Client: Which surface does the binder cover? My target is a mycobacterial ESAT-6-like protein: MATESGNARPAPQLSVDVAGVITSAKGIDVVNTEIKEAFAQLKREADAVIKGSWTGTAADKVHDGWREWQDGAGKITRALDQVNGLVAQAAQQFQQSDEAN

My starting minibinder is: LLNLFKRQQRENDELLEAFKELKAEIKNKGDDDDDDEEEEEELLKKLDKIIDRMEKMKDKFKEAEEKLKELIVLIYNIHLNQ

Predicted structure:
């Protein structure tokens, strides 16, 4: 008689998709680390130059832009850290569910 | 979070322009040699290095943005497969 073999097996594809997400998050972490390192180097060099006693329109633009740029860079690196943390938390939840089975 | 990347690209461009303007102002005022000409040349070299690093930082932020977009697509695909 007819066999009741089910065809709906999304679990293997879900496991591959999760591994892909984890790999993508690791790539983001690599770039984020590179940004943090390059930022530290740029900050040391730029601070030494920008702290000089400059006056004029261009100097004002540099001082204001440098502060805004630094603030924005910090926001981005912190946000990417948060994204990676959420991915890691989600991956742990998936693995915990898989182990319970 | 993608809005942060767009803002950062704009701020990067504005800051690059400001550094280039500062460079031009220093060159225009270099006629009077009260200060050591060697000091001016060293400062201009430091500004060139900073400009180069800013351009590379712009590329790094773009790379991060592209990787984030890739992650979003992967997560969305997981959602669609549920």

Consultant: Its two helices cover a long, largely hydrophobic strip along the target's helices, edged with charges and ending at the loop around target Trp54. The structures and binding changes here are all computed, not measured.

Client: Do p.Gln9Ile and p.Phe19Trp make the binder less effective?

Consultant: No, more effective, by prediction, so this mutant becomes the current lead. Binder Phe19 touches target Val62; the larger tryptophan also reaches target Ala46 and Ile50. Position 9 makes no steady contact either way, so filling that hydrophobic patch is the likelier cause.

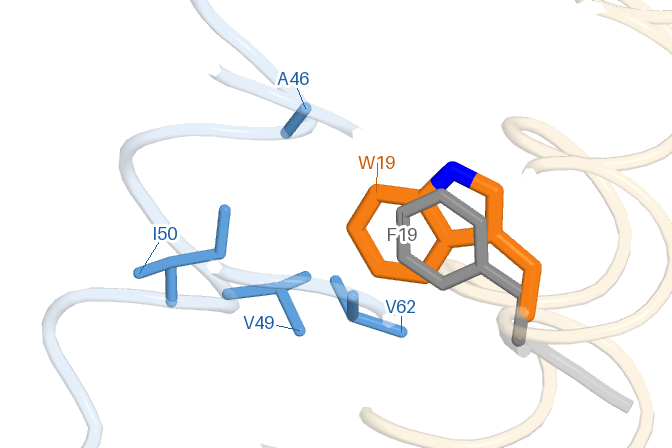
The p.Phe19Trp swap (old side chain gray, new orange) beside target Ala46, Val49, Ile50 and Val62 (blue). Here and below, any dashes link polar atoms that lie close in one sampled model; the discussion ignores those that don't recur across predictions.

Client: Are p.Phe61Met, p.Glu63Met and p.Leu71Gly neutral together?

Consultant: No, they're predicted to be detrimental. Binder Met61 loses the ring's contact with target Trp69, and Gly71 gives up target Val21, Ile28 and Val87. That lost packing probably outweighs removing binder Glu63's charge near target Glu34.

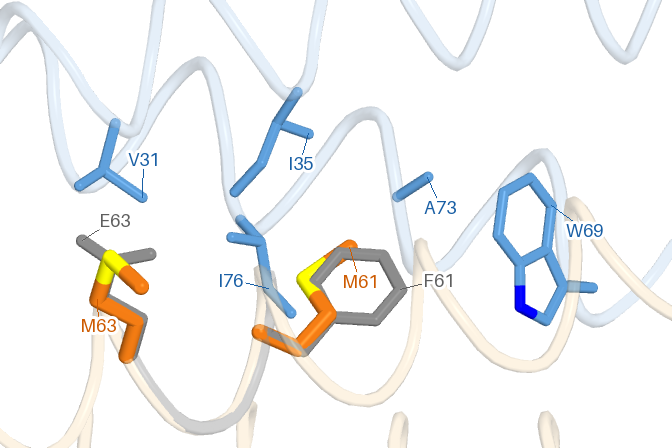
The p.Phe61Met and p.Glu63Met swaps with target Val31, Ile35, Trp69, Ala73 and Ile76.

Client: Gain, loss or neutral for p.Glu21Asp, p.Ala64His and p.Leu71Phe?

Consultant: A large predicted loss. Binder Asp21 keeps the salt bridge to target Lys61, His64 meets target Val31, and Phe71 adds target Val83. The rings may crowd this end, and binder Lys49 loses its bridge to target Glu45.

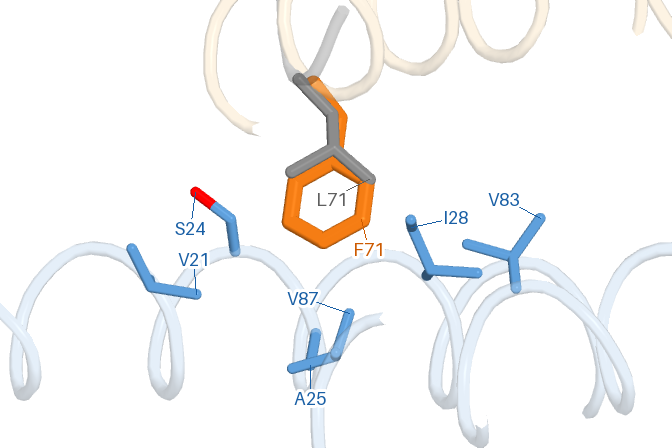
The p.Leu71Phe swap with target Val21, Ser24, Ile28, Val83 and Val87.

Client: After p.Glu21Asp and p.Glu37Ala, does it bind more or less avidly?

Consultant: Apparently neither; modelled binding is about the same, and the current lead stays. The shorter acid still reaches target Lys61, and binder position 37 has no steady partner. That points suspicion at the previous mutant's rings.

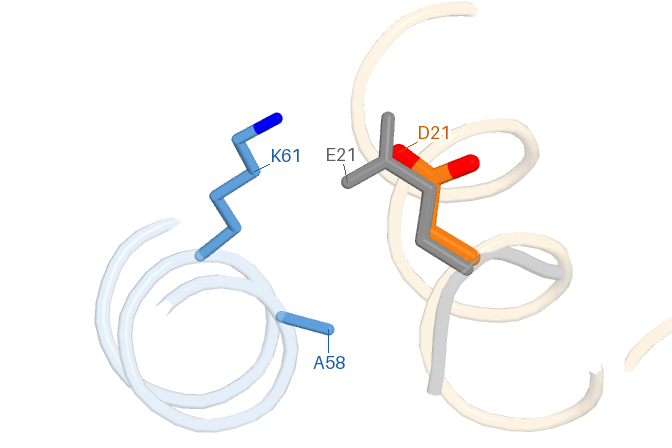
The p.Glu21Asp swap with target Ala58 and Lys61.

Client: Does the mutant with p.Lys49Arg, p.Met57Glu and p.Lys67Phe lose affinity?

Consultant: Yes, predicted affinity falls. Binder Arg49 and Phe67 keep their predecessors' partners. Glu57 hydrogen-bonds to the backbone of target Phe39 but loses target Ile35, and a charge in that greasy patch is probably costly.

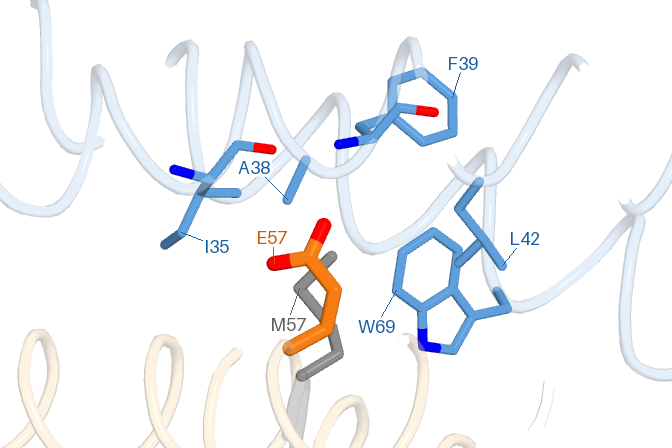
The p.Met57Glu swap with target Ile35, Ala38, Phe39 and Trp69.

Client: Do p.Asn12Met, p.Leu15His and p.Ile50Trp make it less effective?

Consultant: Yes, far less, the predictions say. Binder Met12 loses asparagine's hydrogen bond to target Trp69, His15 brings polarity against target Trp66 and Trp69, and bulky Trp50 leaves target Val49 while reaching Trp66. Any could contribute.

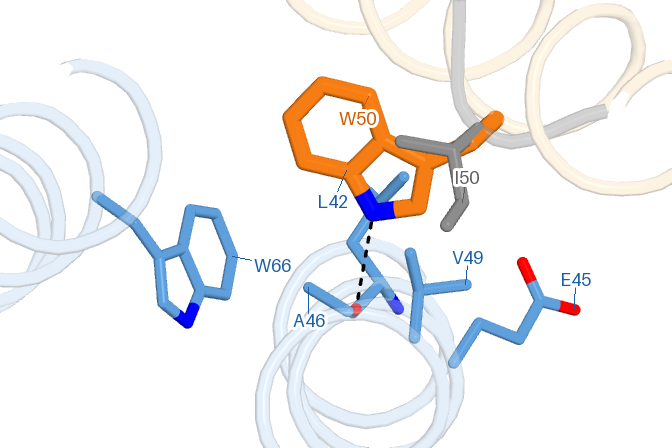
The p.Ile50Trp swap with target Leu42, Glu45, Ala46, Val49 and Trp66.

Client: Is p.Gln8Ile with p.Lys46Trp a neutral change?

Consultant: No, it's computed to be very detrimental. Binder Gln8 hydrogen-bonds to the backbone of target Trp69 and Ala73, which isoleucine's side chain cannot do. Binder Trp46 spreads from target Val49 onto Glu45 and Ala48, while Glu45's bridge to binder Lys49 disappears.

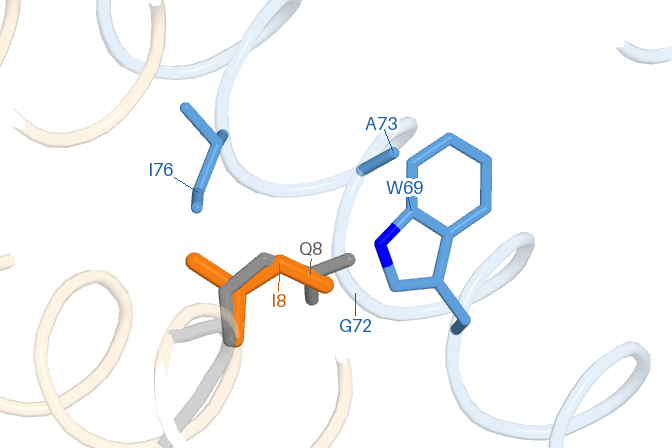
The p.Gln8Ile swap with target Trp69, Gly72, Ala73 and Ile76.

Client: How would you label p.Ala18Gln with p.Met57Phe?

Consultant: Neutral, as predicted; the current lead stands. Binder Gln18 still touches target Lys61 and Val62. Phe57 keeps methionine's partners and takes over target Leu42 from binder Met54, suggesting this patch accepts another hydrophobic shape.

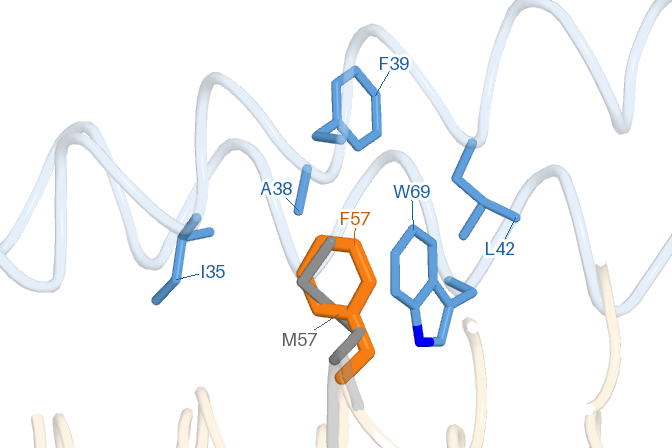
The p.Met57Phe swap with target Ile35, Ala38, Phe39, Leu42 and Trp69.

Client: More or less avid after p.Gln8Tyr, p.Glu11His and p.Arg53Thr?

Consultant: Much less, it seems from the prediction. Binder Tyr8 hydrogen-bonds to target Trp69 but loses glutamine's backbone bonds. Thr53 gives up arginine's polar links to target Gln41 and Glu45. His11 removes a like charge near target Glu68, apparently too little compensation.

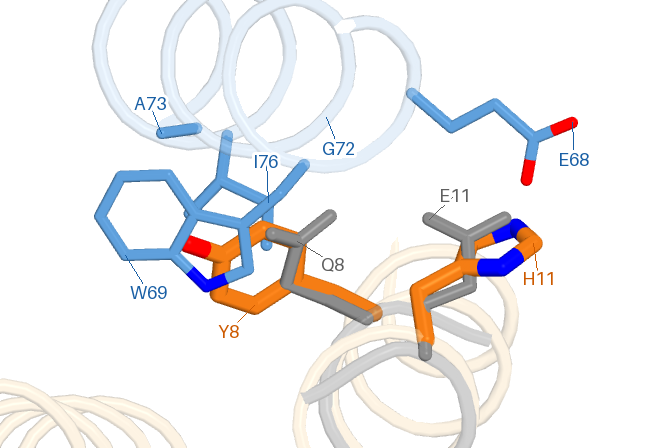
The p.Gln8Tyr and p.Glu11His swaps with target Glu68, Trp69, Gly72 and Ile76.

Client: Is affinity lost with p.Glu11Gln, p.Asn12Gln and p.Leu43Phe?

Consultant: Yes, predicted affinity drops sharply. Binder Gln11 gains a backbone hydrogen bond to target Gly65, Gln12 keeps the bond to target Trp69, and Phe43 keeps target Trp54 but loses Val49. These contacts don't explain so large a drop.

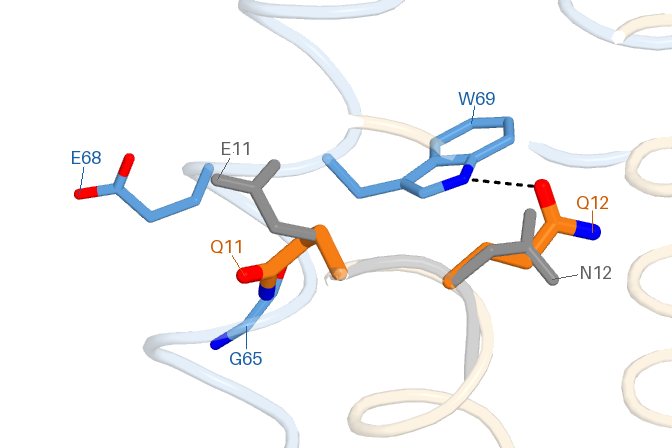
The p.Glu11Gln and p.Asn12Gln swaps with target Gly65, Glu68 and Trp69.

Client: Do p.Gln8Ile and p.Leu71Ile render it less effective?

Consultant: Yes, less effective as modelled. Binder position 8 again loses its backbone bonds. Ile71 gains target Ala25 but loses Val21 and Val87, so leucine's shape may matter as well as its hydrophobicity.

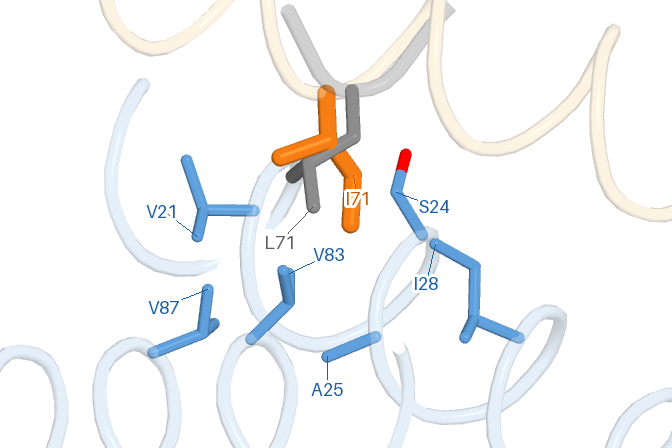
The p.Leu71Ile swap with target Val21, Ser24, Ala25, Ile28 and Val87.

Client: Are p.Phe5Tyr, p.Glu63Ile and p.Leu74Tyr neutral?

Consultant: No, the prediction is detrimental. Binder Tyr5 keeps target Ile76 and Leu80, Ile63 keeps target Val31, and Tyr74 extends from target Val21 to Gly20 and Ser24. Hydroxyls may suit these spots poorly, but the contacts show no clear cause.

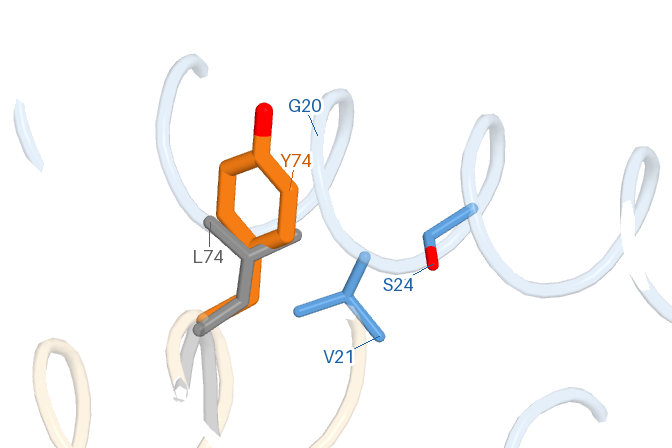
The p.Leu74Tyr swap with target Gly20, Val21 and Ser24.

Client: Gain, loss or neutral for p.Leu47Lys with p.Glu63Gln?

Consultant: A large computed loss. Binder Gln63 only grazes target Val31, where glutamate rests. Lys47 brings a charge against hydrophobic target Val49, perhaps disturbing its neighbors: binder Leu43 loses Val49, and binder Trp19 loses target Ala46.

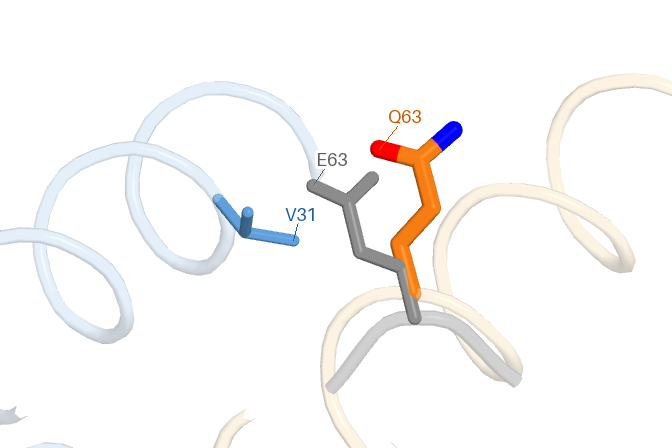
The p.Glu63Gln swap with target Val31.

Client: After p.Phe5Tyr, p.Lys60Arg and p.Leu74Asp, is binding more or less avid?

Consultant: Less avid, the modelling suggests. Binder Tyr5 keeps the same partners. Arg60 reaches target Ala38 but loses lysine's salt bridge to Glu34, and Asp74 hydrogen-bonds to target Ser24 while putting charge beside Val21. Either trade could be unfavorable.

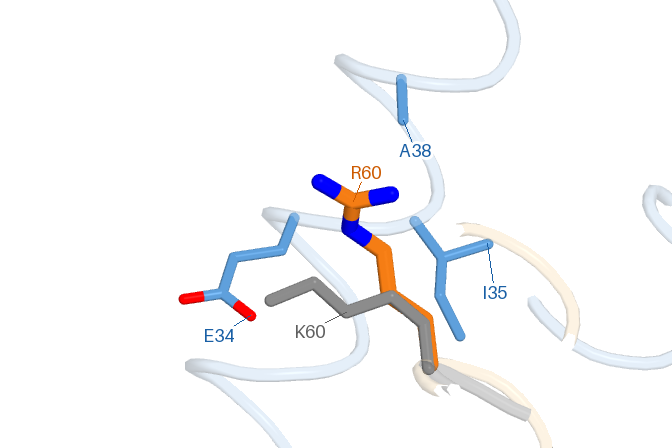
The p.Lys60Arg swap with target Glu34, Ile35 and Ala38.

Client: Does the p.Gln8Phe, p.Leu43Ser and p.Glu70Pro mutant lose affinity?

Consultant: Yes, a great deal, by prediction. Binder Phe8 covers target Trp69 and Ala73 without hydrogen-bonding, and Ser43 loses target Val49. Pro70 drops a faint contact with target Ser24 and, lacking a backbone NH, may distort the binder's second helix.

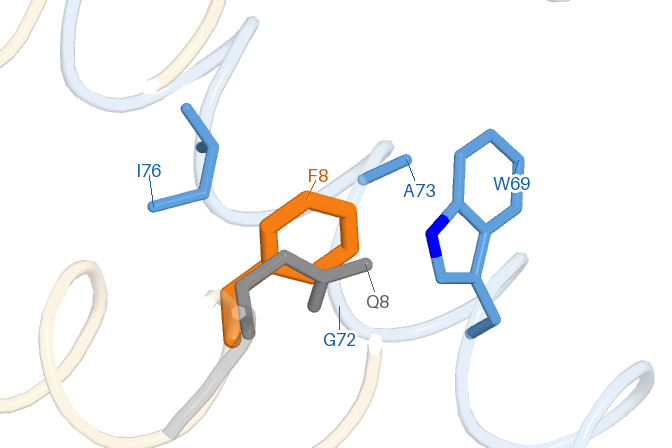
The p.Gln8Phe swap with target Trp69, Gly72, Ala73 and Ile76.

Client: Is it less effective with p.Glu63Ile, p.Ala64Ile and p.Ile75Met?

Consultant: Yes, it's predicted to be less effective. Binder Ile63 only brushes target Val31, while Met75 settles against target Val21. Ile64 presses on target Ile28, Val31, Asn32, Ile35 and Leu80, where alanine has little contact. Like histidine, it may overfill the space.

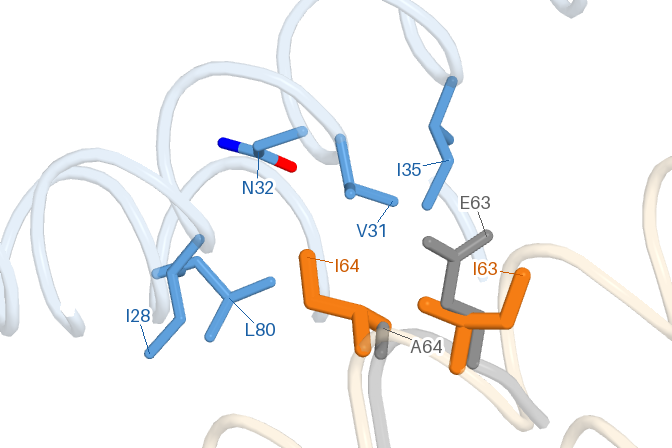
The p.Ala64Ile and p.Glu63Ile swaps with target Ile28, Val31, Asn32, Ile35 and Leu80.

Client: Are p.Leu15Phe, p.Glu21Asp and p.Leu74Met a neutral set?

Consultant: No, they're computed to be detrimental. Binder Asp21 keeps its bridge, Phe15 adds target Val62, and Met74 adds target Gly20 and Ser24. But binder Gln8 loses its bond to target Ala73, and binder Lys49 its bridge to target Glu45, so the new side chains may shift the fit.

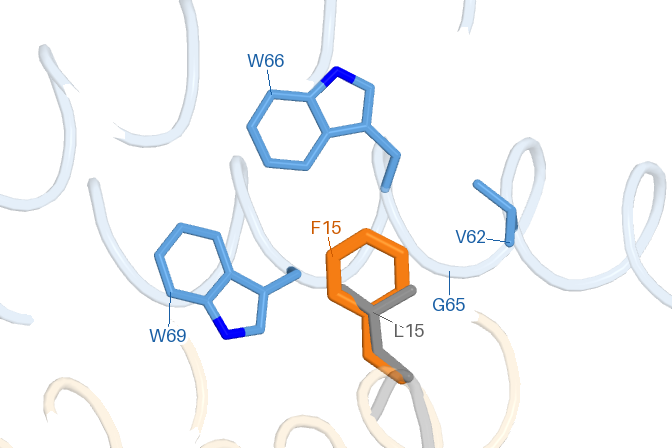
The p.Leu15Phe swap with target Val62, Gly65, Trp66 and Trp69.

Client: What label do p.Glu40Tyr, p.Leu43Thr and p.Lys49Arg get?

Consultant: A predicted gain, making this mutant the current lead. Binder Tyr40 meets target Trp54, where glutamate has no steady contact. Thr43 keeps Trp54 but gives up target Val49, which binder Trp19 now reaches, and Arg49 preserves the bridge to target Glu45. The new aromatic contact plausibly helps, though no swap is isolated.

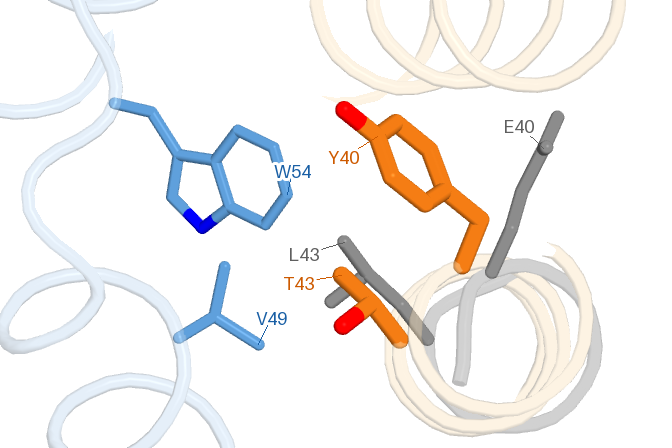
The p.Leu43Thr and p.Glu40Tyr swaps with target Val49 and Trp54.

Client: More or less avid after p.Lys46Arg, p.Ile50Thr and p.Met57Glu?

Consultant: Less avid, going by the prediction. Binder Arg46 trades target Val49 for Ala48 and a bridge to Glu45. Thr50 keeps only target Ala46, and Glu57 again loses target Ile35. Polar side chains seem poor replacements at these hydrophobic positions.

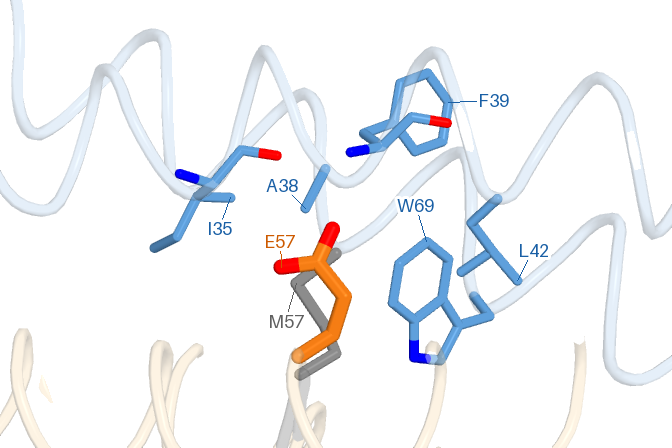
The p.Met57Glu swap with target Ile35, Ala38, Phe39, Leu42 and Trp69.

Client: Which design comes out best overall?

Consultant: The one carrying p.Gln9Ile, p.Phe19Trp, p.Glu40Tyr, p.Leu43Thr and p.Lys49Arg, predicted to bind better than the start: LLNLFKRQIRENDELLEAWKELKAEIKNKGDDDDDDEEEYEETLKKLDRIIDRMEKMKDKFKEAEEKLKELIVLIYNIHLNQ

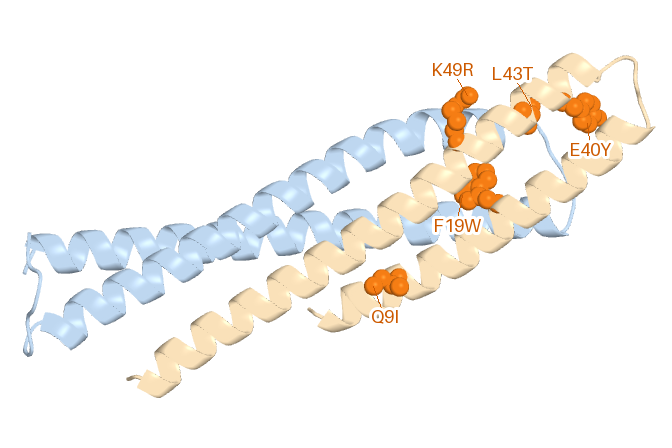
The final complex, target pale blue and binder pale orange, with side chains changed from the start as orange spheres.

Client: So what does this target want from a binder?

Consultant: Since swaps come in groups, each preference is an inference. The predictions favor a hydrophobic run along the binder: Leu15 and Phe61 against target Trp69, Trp19 and Ile50 around target Ala46 and Val49, methionine or phenylalanine at 57, and Leu71 by target Val21 and Ile28. Binder Tyr40 with Thr43 suits the target's Trp54 loop.

They also favor keeping the binder's polar links: Gln8 to the target backbone, Asn12 to target Trp69, Arg53 to target Gln41, an acid at 21 for target Lys61, a base at 49 for target Glu45, and Lys60 for target Glu34. They disfavor charge at binder positions 47 and 57, bulk at 64, proline within the helix, and trading Gln8's hydrogen bonds for hydrophobic contact.